# Fitting a helical minibinder to ClpS

This site on the bacterial Clp protease adapter protein ClpS poses a mixed chemical problem. Its helices expose phenylalanine, valine and proline beside threonine, histidine and aspartate, so a binder must cover nonpolar surface while leaving polar groups with water or a hydrogen-bonding partner.

Target sequence: MSEVASQKQSATRTRKKSKTGEPSLYKVILLNDDYTTFDFVVSVLTGIFGKSVPEAVTITADVHHKGSGICGVFTRDIAETKVDMVTQSSKKAGFPLRCTIEKA

Starting minibinder, 79 residues: MSENLSKEEILEEMAEEIEEIKEYREEMKKRGDVEAARKIEKLEKIAEEFYEEVKKNELDGYGALGMVKLILKSVMKIA

Predicted complex (target, then binder):
């Protein structure tokens, strides 16, 4: 079964040097600040991350009380896109809201 | 544009909203909807934390009141 050699891993074609068969997943994490309104954070979570309102409220409370909150878990390319969307939405709205990714 | 609510008025309104949330939680328990009751209880605790923060002057009351109102709306959709 160990067809380790040459096929295991899809995206790159290096012979078998990759030990990953599945893409790595990353958490997208919102960071607290003193200027971004709760309303805006909820709108980001529902609009960009597809959270239901109850989920968005819970995450917003986490950001406020714990300093950060997890918005979702995605492959790296998607997580980076989500971070960019948050950054652009925040700049447009005039808030300093930041988010980052962290390997899950 | 009318007059601003005092801290005490904001707390009173938050308390009324929180009491409604508790009533929904109890109703779900009576119906045996354990999952809805659990979801509502989590939101209830969040609302109570915002209430306490406003009471202790650790959080602005208007933003917190808005969140509690949003929580109640979410509870109504769960129930």
């Amino acid at each position: 079964m160990s067809e380790v050699a040459s096929q295991k891993q899809s995206a790159t074609r290096t012979r078998k040097k990759s030990k990953t068969g599945e893409p790595s997943l990353y958490k997208v994490i919102l960071l607290n600040d003193d200027y971004t309104t709760f309303d805006f954070v909820v709108s980001v979570l529902t609009g960009i991350f597809g959270k239901s309102v109850p989920e968005a409220v819970t995450i917003t409370a986490d950001v406020h009380h714990k300093g950060s909150g997890i918005c979702g878990v995605f492959t790296r390319d998607i997580a980076e896109t989500k971070v960019d969307m948050v950054t652009q939405s925040s700049k447009k709205a005039g808030f300093p809201l930041r988010c980052t990714i962290e390997k899950a | 544009m009318s007059e601003n609510l005092s801290k005490e008025e904001i707390l009173e309104e938050m308390a009324e909203e929180i009491e409604e949330i508790k009533e929904y939680r109890e109703e779900m328990k009576k119906r045996g909807d354990v999952e809805a009751a659990r979801k509502i209880e989590k939101l209830e605790k969040i609302a109570e934390e915002f209430y306490e923060e406003v009471k202790k002057n650790e959080l602005d009351g208007y933003g917190a009141l808005g969140m509690v109102k949003l929580i109640l709306k979410s509870v109504m959709k769960i129930a």

All structures and outcomes here come from computed predictions of the interface, not from measured affinities.

From the binder's second helix, Leu43 meets target Pro54, Ile46 lies against target Thr58 and Ala61, and Phe50 touches target Phe38. Binder Glu49 hydrogen-bonds to target His65, and binder Glu53 to target His64 and His65. The binder's loop adds Leu59, and its third helix adds Met67, Leu70, Ile71 and Ser74. Every swap is made in the parent sequence, meaning the best binder so far.

## Design 1

Swapping glycine 63 to isoleucine and leucine 70 to threonine sharply decreases predicted affinity. In the parent, Gly63 grazes target Phe38, while Leu70 rests against target Val42, Val53 and Val57. The variant cannot be placed reliably on ClpS. Isoleucine may crowd the phenylalanine, and polar threonine may suit the valines poorly. Neither swap is kept.

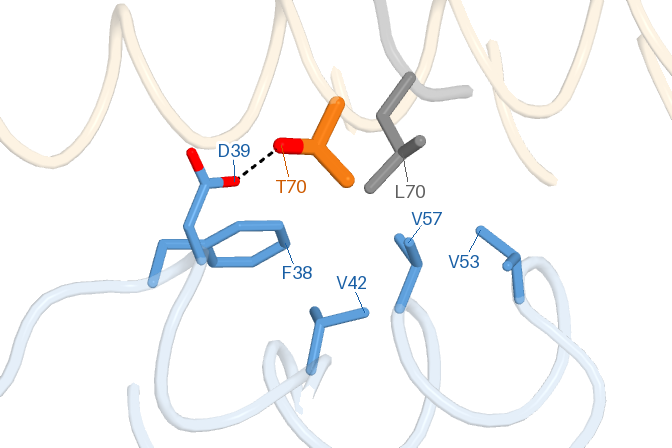
Leucine 70 to threonine, with the old side chain gray, the new one orange, and target residues including Val42, Val53 and Val57 blue. Throughout, dashed lines are the polar contacts of just the one model drawn; a bond that most other predictions lack is treated as absent in the text.

## Design 2

With isoleucine 46 to leucine and phenylalanine 50 to tyrosine, the design ranks far worse, and the parent sequence stands. No dependable model shows what becomes of Ile46's contact with target Thr58 and Ala61, or Phe50's with target Phe38. Both swaps look conservative, but a shifted branch or an added hydroxyl could upset a close fit.

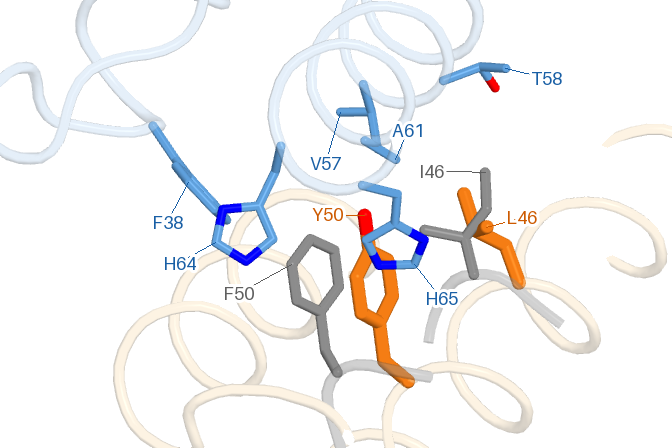
Phenylalanine 50 to tyrosine and isoleucine 46 to leucine, near target Phe38, Thr58, Ala61 and His65.

## Design 3

This design combines lysine 42 to arginine, isoleucine 46 to leucine, leucine 59 to methionine and alanine 64 to glycine. It underperforms badly in silico and is dropped. The parent's Lys42 only brushes target Thr58, and its Ala64 target Phe38, whereas Ile46 and Leu59 sit firmly against those respective residues. The new geometry is uncertain, but reshaped packing or a helix loosened by glycine could be responsible.

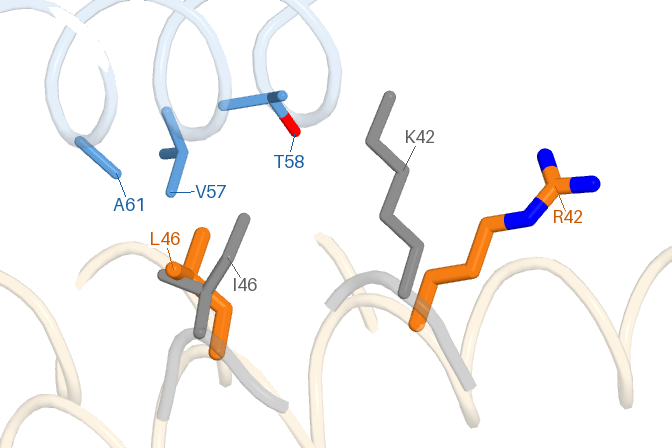
Isoleucine 46 to leucine and lysine 42 to arginine, beside target Val57, Thr58 and Ala61.

## Design 4

Changing phenylalanine 50 to valine and leucine 70 to valine is expected to reduce affinity greatly, so the parent is retained. The original side chains reach target Phe38 and the target's valine cluster, respectively. No convincing complex emerges for the variant. Valine is still hydrophobic, but it may be too short, and it favors helices less.

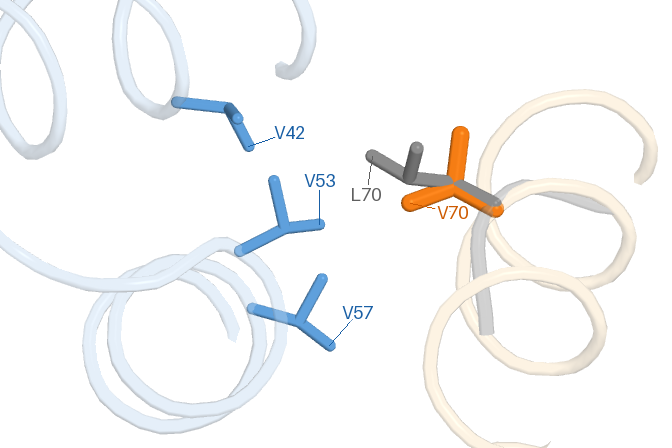
Leucine 70 to valine, overlaid on the parent's pose with target Val42, Val53 and Val57.

## Design 5

Predicted affinity decreases steeply with lysine 42 to glutamine and glutamate 53 to tyrosine, and both are discarded. Binder Lys42 contributes little contact, but Glu53 hydrogen-bonds to target His64 and His65. A bulky phenol is unlikely to reproduce the carboxylate's geometry, although the variant's placement is too uncertain to confirm this.

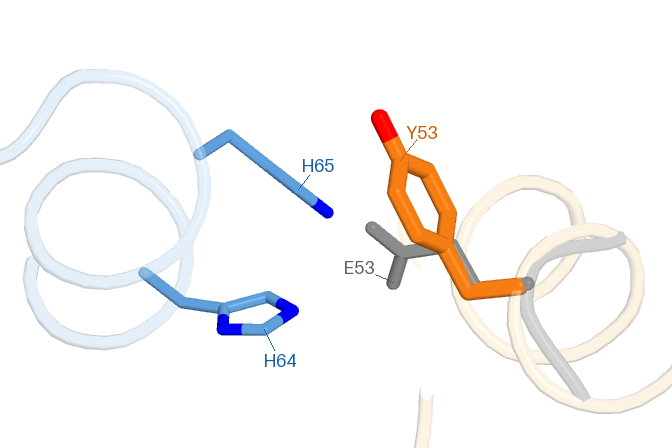
Glutamate 53 to tyrosine, superimposed on the parent complex beside target His64 and His65.

## Design 6

Phenylalanine 50 to asparagine and leucine 70 to tryptophan give a design that ranks far below the parent, which stays. Its bound arrangement is unresolved. Asparagine removes the ring that meets target Phe38, while tryptophan may be too broad for the space leucine occupies among the target valines.

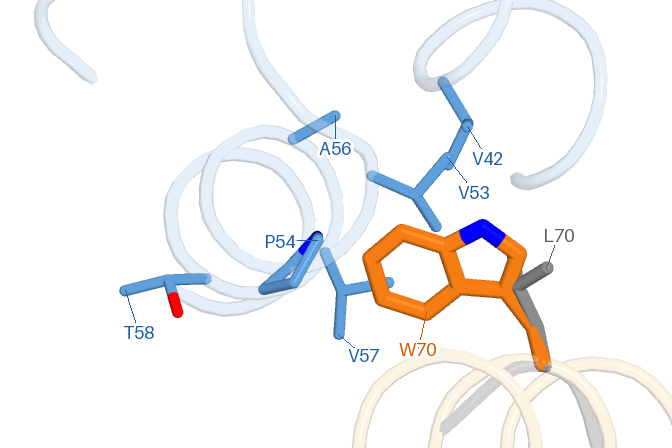
Leucine 70 to tryptophan, placed in the parent's pose near target Val42, Val53, Pro54 and Val57.

## Design 7

Here the swaps are glutamate 53 to glutamine, methionine 67 to valine, leucine 70 to methionine and isoleucine 71 to methionine. Predicted affinity decreases markedly, and none carries forward. In the parent, Met67 spans target Phe38, Val42, Val57 and Thr60, and binder Leu70 and Ile71 share target Val57. With no trustworthy new pose, valine's shorter reach and the loss of charge beside the target histidines remain only possible causes.

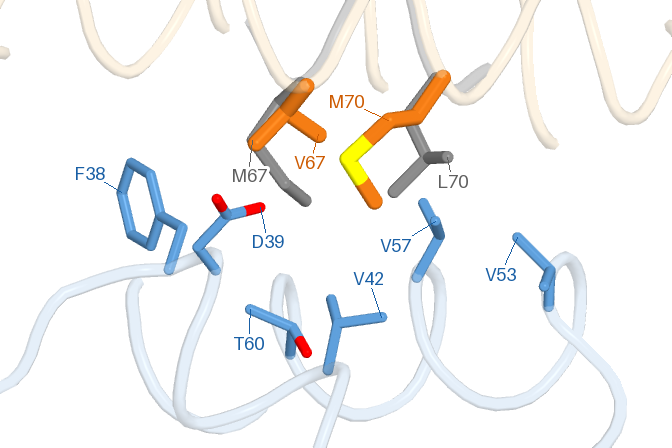
Methionine 67 to valine and leucine 70 to methionine, overlaid on the parent's pose near target Phe38, Val42, Val53 and Val57.

## Design 8

A design carrying phenylalanine 50 to isoleucine, glutamate 53 to aspartate, glycine 63 to serine and leucine 70 to valine strongly underperforms in silico and is set aside. Its contacts cannot be assigned. Aspartate keeps the charge but may fall short of target His64 and His65, and the smaller hydrophobic residues may leave gaps at target Phe38 and the valine cluster.

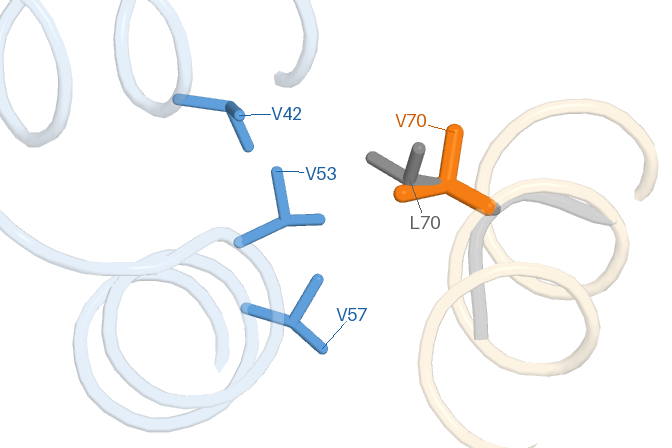
Leucine 70 to valine, superimposed on the parent complex with target Val42, Val53 and Val57.

## Design 9

Leucine 43 to lysine, paired with leucine 59 to isoleucine, is expected to reduce affinity substantially. The parent's leucines cover target Pro54 and Phe38, respectively, and the variant finds no well-defined position. Proline's ring offers nothing to offset a lysine charge, though altered branching in the binder loop could also matter. Both leucines stay.

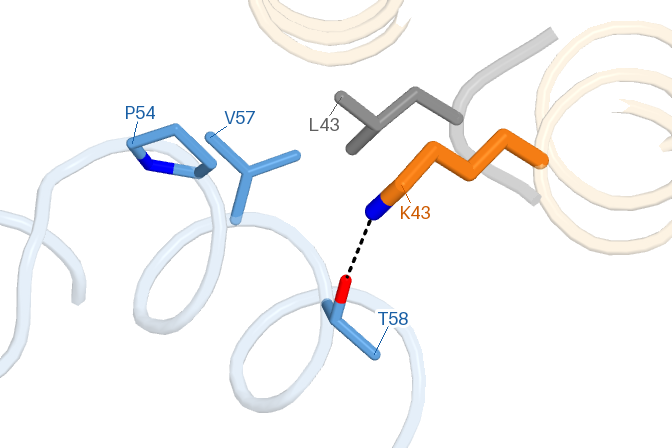
Leucine 43 to lysine, beside target Pro54, Val57 and Thr58.

## Design 10

Lysine 42 to histidine, phenylalanine 50 to asparagine, glutamate 53 to histidine and serine 74 to methionine together rank far worse, leaving the parent unchanged. They remove the ring against target Phe38 and the carboxylate at target His64 and His65, while adding bulk beside target Pro54. Any of these might contribute, and the modelled complex is too doubtful to distinguish them.

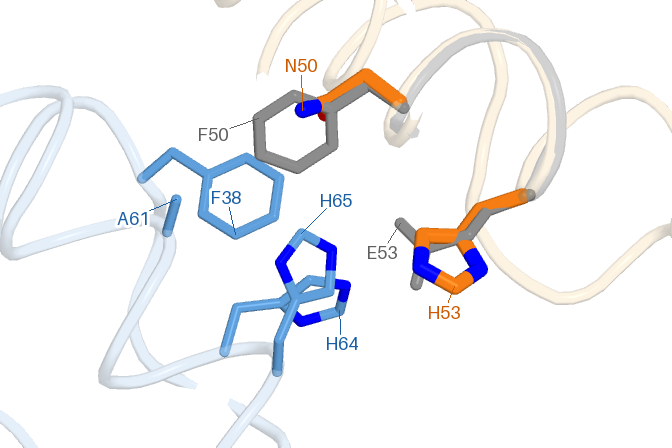
Phenylalanine 50 to asparagine and glutamate 53 to histidine, overlaid on the parent's pose with target Phe38, Ala61, His64 and His65.

## Design 11

With lysine 42 to glutamine and isoleucine 46 to threonine, predicted affinity decreases greatly, and the pair is rejected. Binder position 42 loses its faint contact with target Thr58. Where Ile46 lies against target Thr58 and Ala61, Thr46 only skims the alanine. Lost nonpolar packing is a plausible cause, although the swaps are not tested separately.

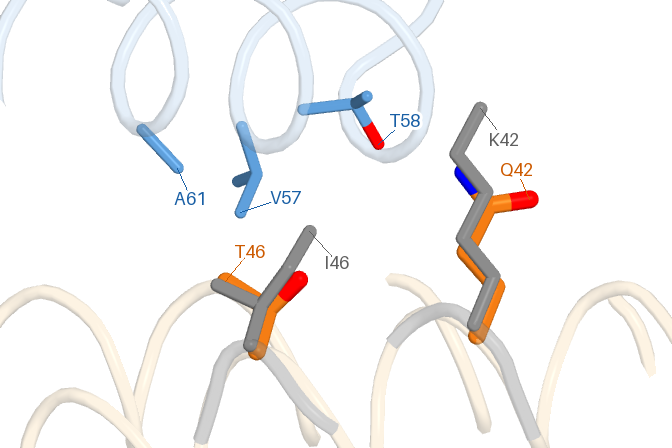
Isoleucine 46 to threonine and lysine 42 to glutamine, near target Val57, Thr58 and Ala61.

## Design 12

The swaps are leucine 43 to phenylalanine, glutamate 53 to isoleucine, leucine 59 to valine and isoleucine 71 to valine. The design underperforms by a wide margin in silico and is not adopted. Binder Phe43 and Val59 still meet target Pro54 and Phe38, respectively, but Val71 scarcely reaches target Val57. Binder Ile53 presses against target Phe38 and His64, without glutamate's hydrogen bonds.

Elsewhere, binder Glu58 gains a hydrogen bond to target His64, and Phe50 reaches target Val57. Binder Met67 trades target Thr60 for Asp39, while Glu49 stops packing against target His65. The new contacts apparently fail to compensate for those lost.

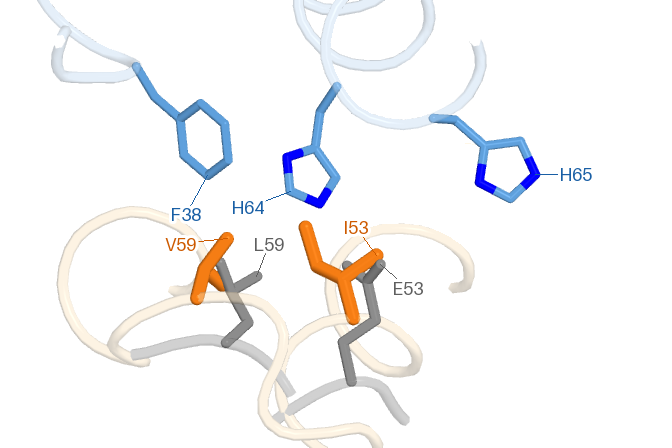
Glutamate 53 to isoleucine and leucine 59 to valine, with target Phe38, His64 and His65.

## Design 13

With asparagine 57 to glycine and leucine 72 to tyrosine, the design ranks better and becomes the parent sequence. Neither position keeps a steady hold on ClpS before or after, so contacts do not explain the gain. Glycine might ease the binder's loop geometry, but its effect cannot be separated from tyrosine's.

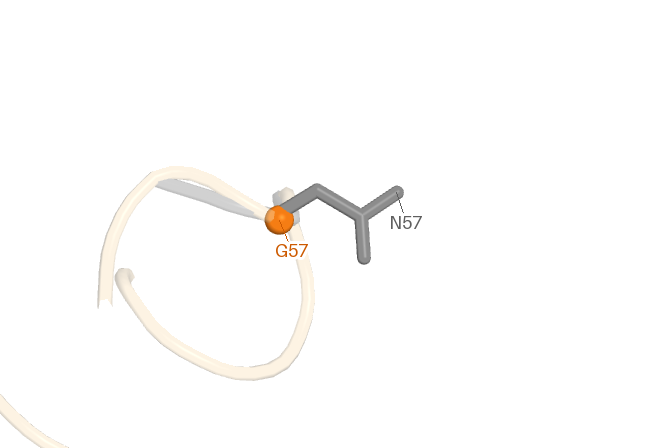
Asparagine 57 to glycine in the binder, with no target residue near enough to draw.

## Design 14

Swapping tyrosine 62 to glycine and glycine 66 to phenylalanine is expected to enhance affinity, and both enter the parent sequence. Binder position 62 has no lasting target contact in either form. Gly66 has none either, but Phe66 lies against target Phe38 and Asp39. The ring plausibly extends the buried surface, although removing Tyr62 may also help.

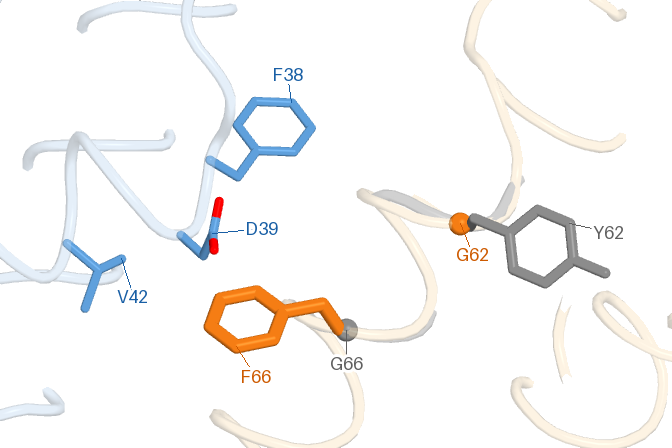
Glycine 66 to phenylalanine and tyrosine 62 to glycine, near target Phe38, Asp39 and Val42.

## Design 15

This design combines glutamate 17 to lysine, lysine 22 to arginine, lysine 69 to arginine and isoleucine 71 to threonine. It outperforms the parent in silico and replaces it. Binder positions 17, 22 and 69 make no persistent target contact, old or new. Thr71 only grazes target Val57, which Ile71 touches firmly, while binder Leu43 now reaches that valine. Repacking or altered surface charge might help, but the contacts single out no cause.

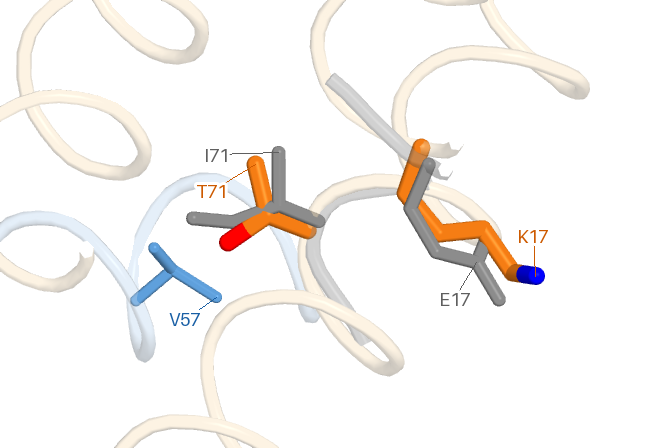
Isoleucine 71 to threonine and glutamate 17 to lysine, shown with target Val57.

## Design 16

Lysine 42 to asparagine, glutamate 49 to asparagine, glutamate 53 to serine and methionine 67 to asparagine cause a large decrease in predicted affinity, so the parent stands. Its glutamates bond to the target histidines, and its Met67 contacts target Phe38, Val57 and Thr60. The variant yields no reliable complex, perhaps because short, neutral polar residues weaken both the hydrogen bonding and the nonpolar packing.

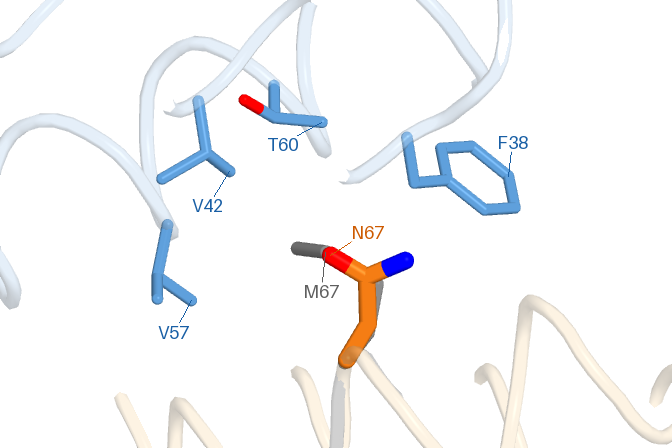
Methionine 67 to asparagine, placed in the parent's pose with target Phe38, Val42, Val57 and Thr60.

## What the predictions favor

Design 15 is best overall, ranking far better than the start with a confidently predicted interface. It accumulates all the swaps from designs 13, 14 and 15.

Final sequence: MSENLSKEEILEEMAEKIEEIREYREEMKKRGDVEAARKIEKLEKIAEEFYEEVKKGELDGGGALFMVRLTYKSVMKIA

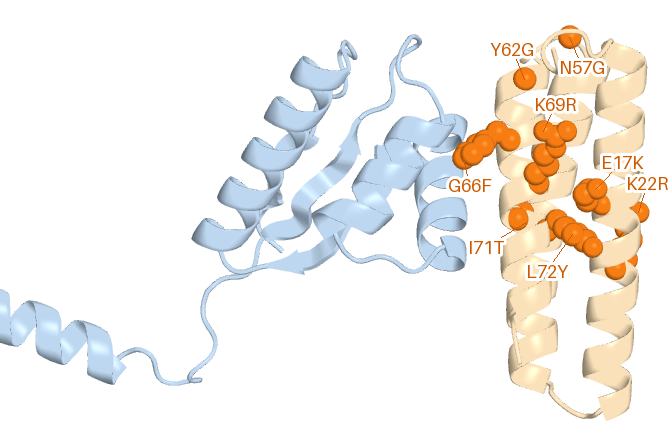
The final complex, with the target pale blue, the binder pale orange and side chains that differ from the start as orange spheres.

The predictions favor closely fitted nonpolar side chains on two binder helices and their connecting loop. Binder Phe50, Leu59, Phe66 and Met67 surround target Phe38. Binder Leu70 covers target Val42, Val53 and Val57, Leu43 meets target Pro54 and Val57, and Ile46 spans target Val57, Thr58 and Ala61. The binder's small Ser74 fits beside target Val53 and Pro54. At the target histidines, the models favor long carboxylates, with binder Glu49 bonding to His65 and binder Glu53 to His64 and His65.

They disfavor designs that shorten, reshape or add polarity to the main nonpolar contacts, or that replace Glu53, although swaps always come in groups and no single position is proven essential. Binder position 71 is more permissive, accepting threonine in the best design. The favored approach keeps the central packing and the glutamates, extends aromatic contact toward target Phe38 and Asp39, and explores positions outside the interface.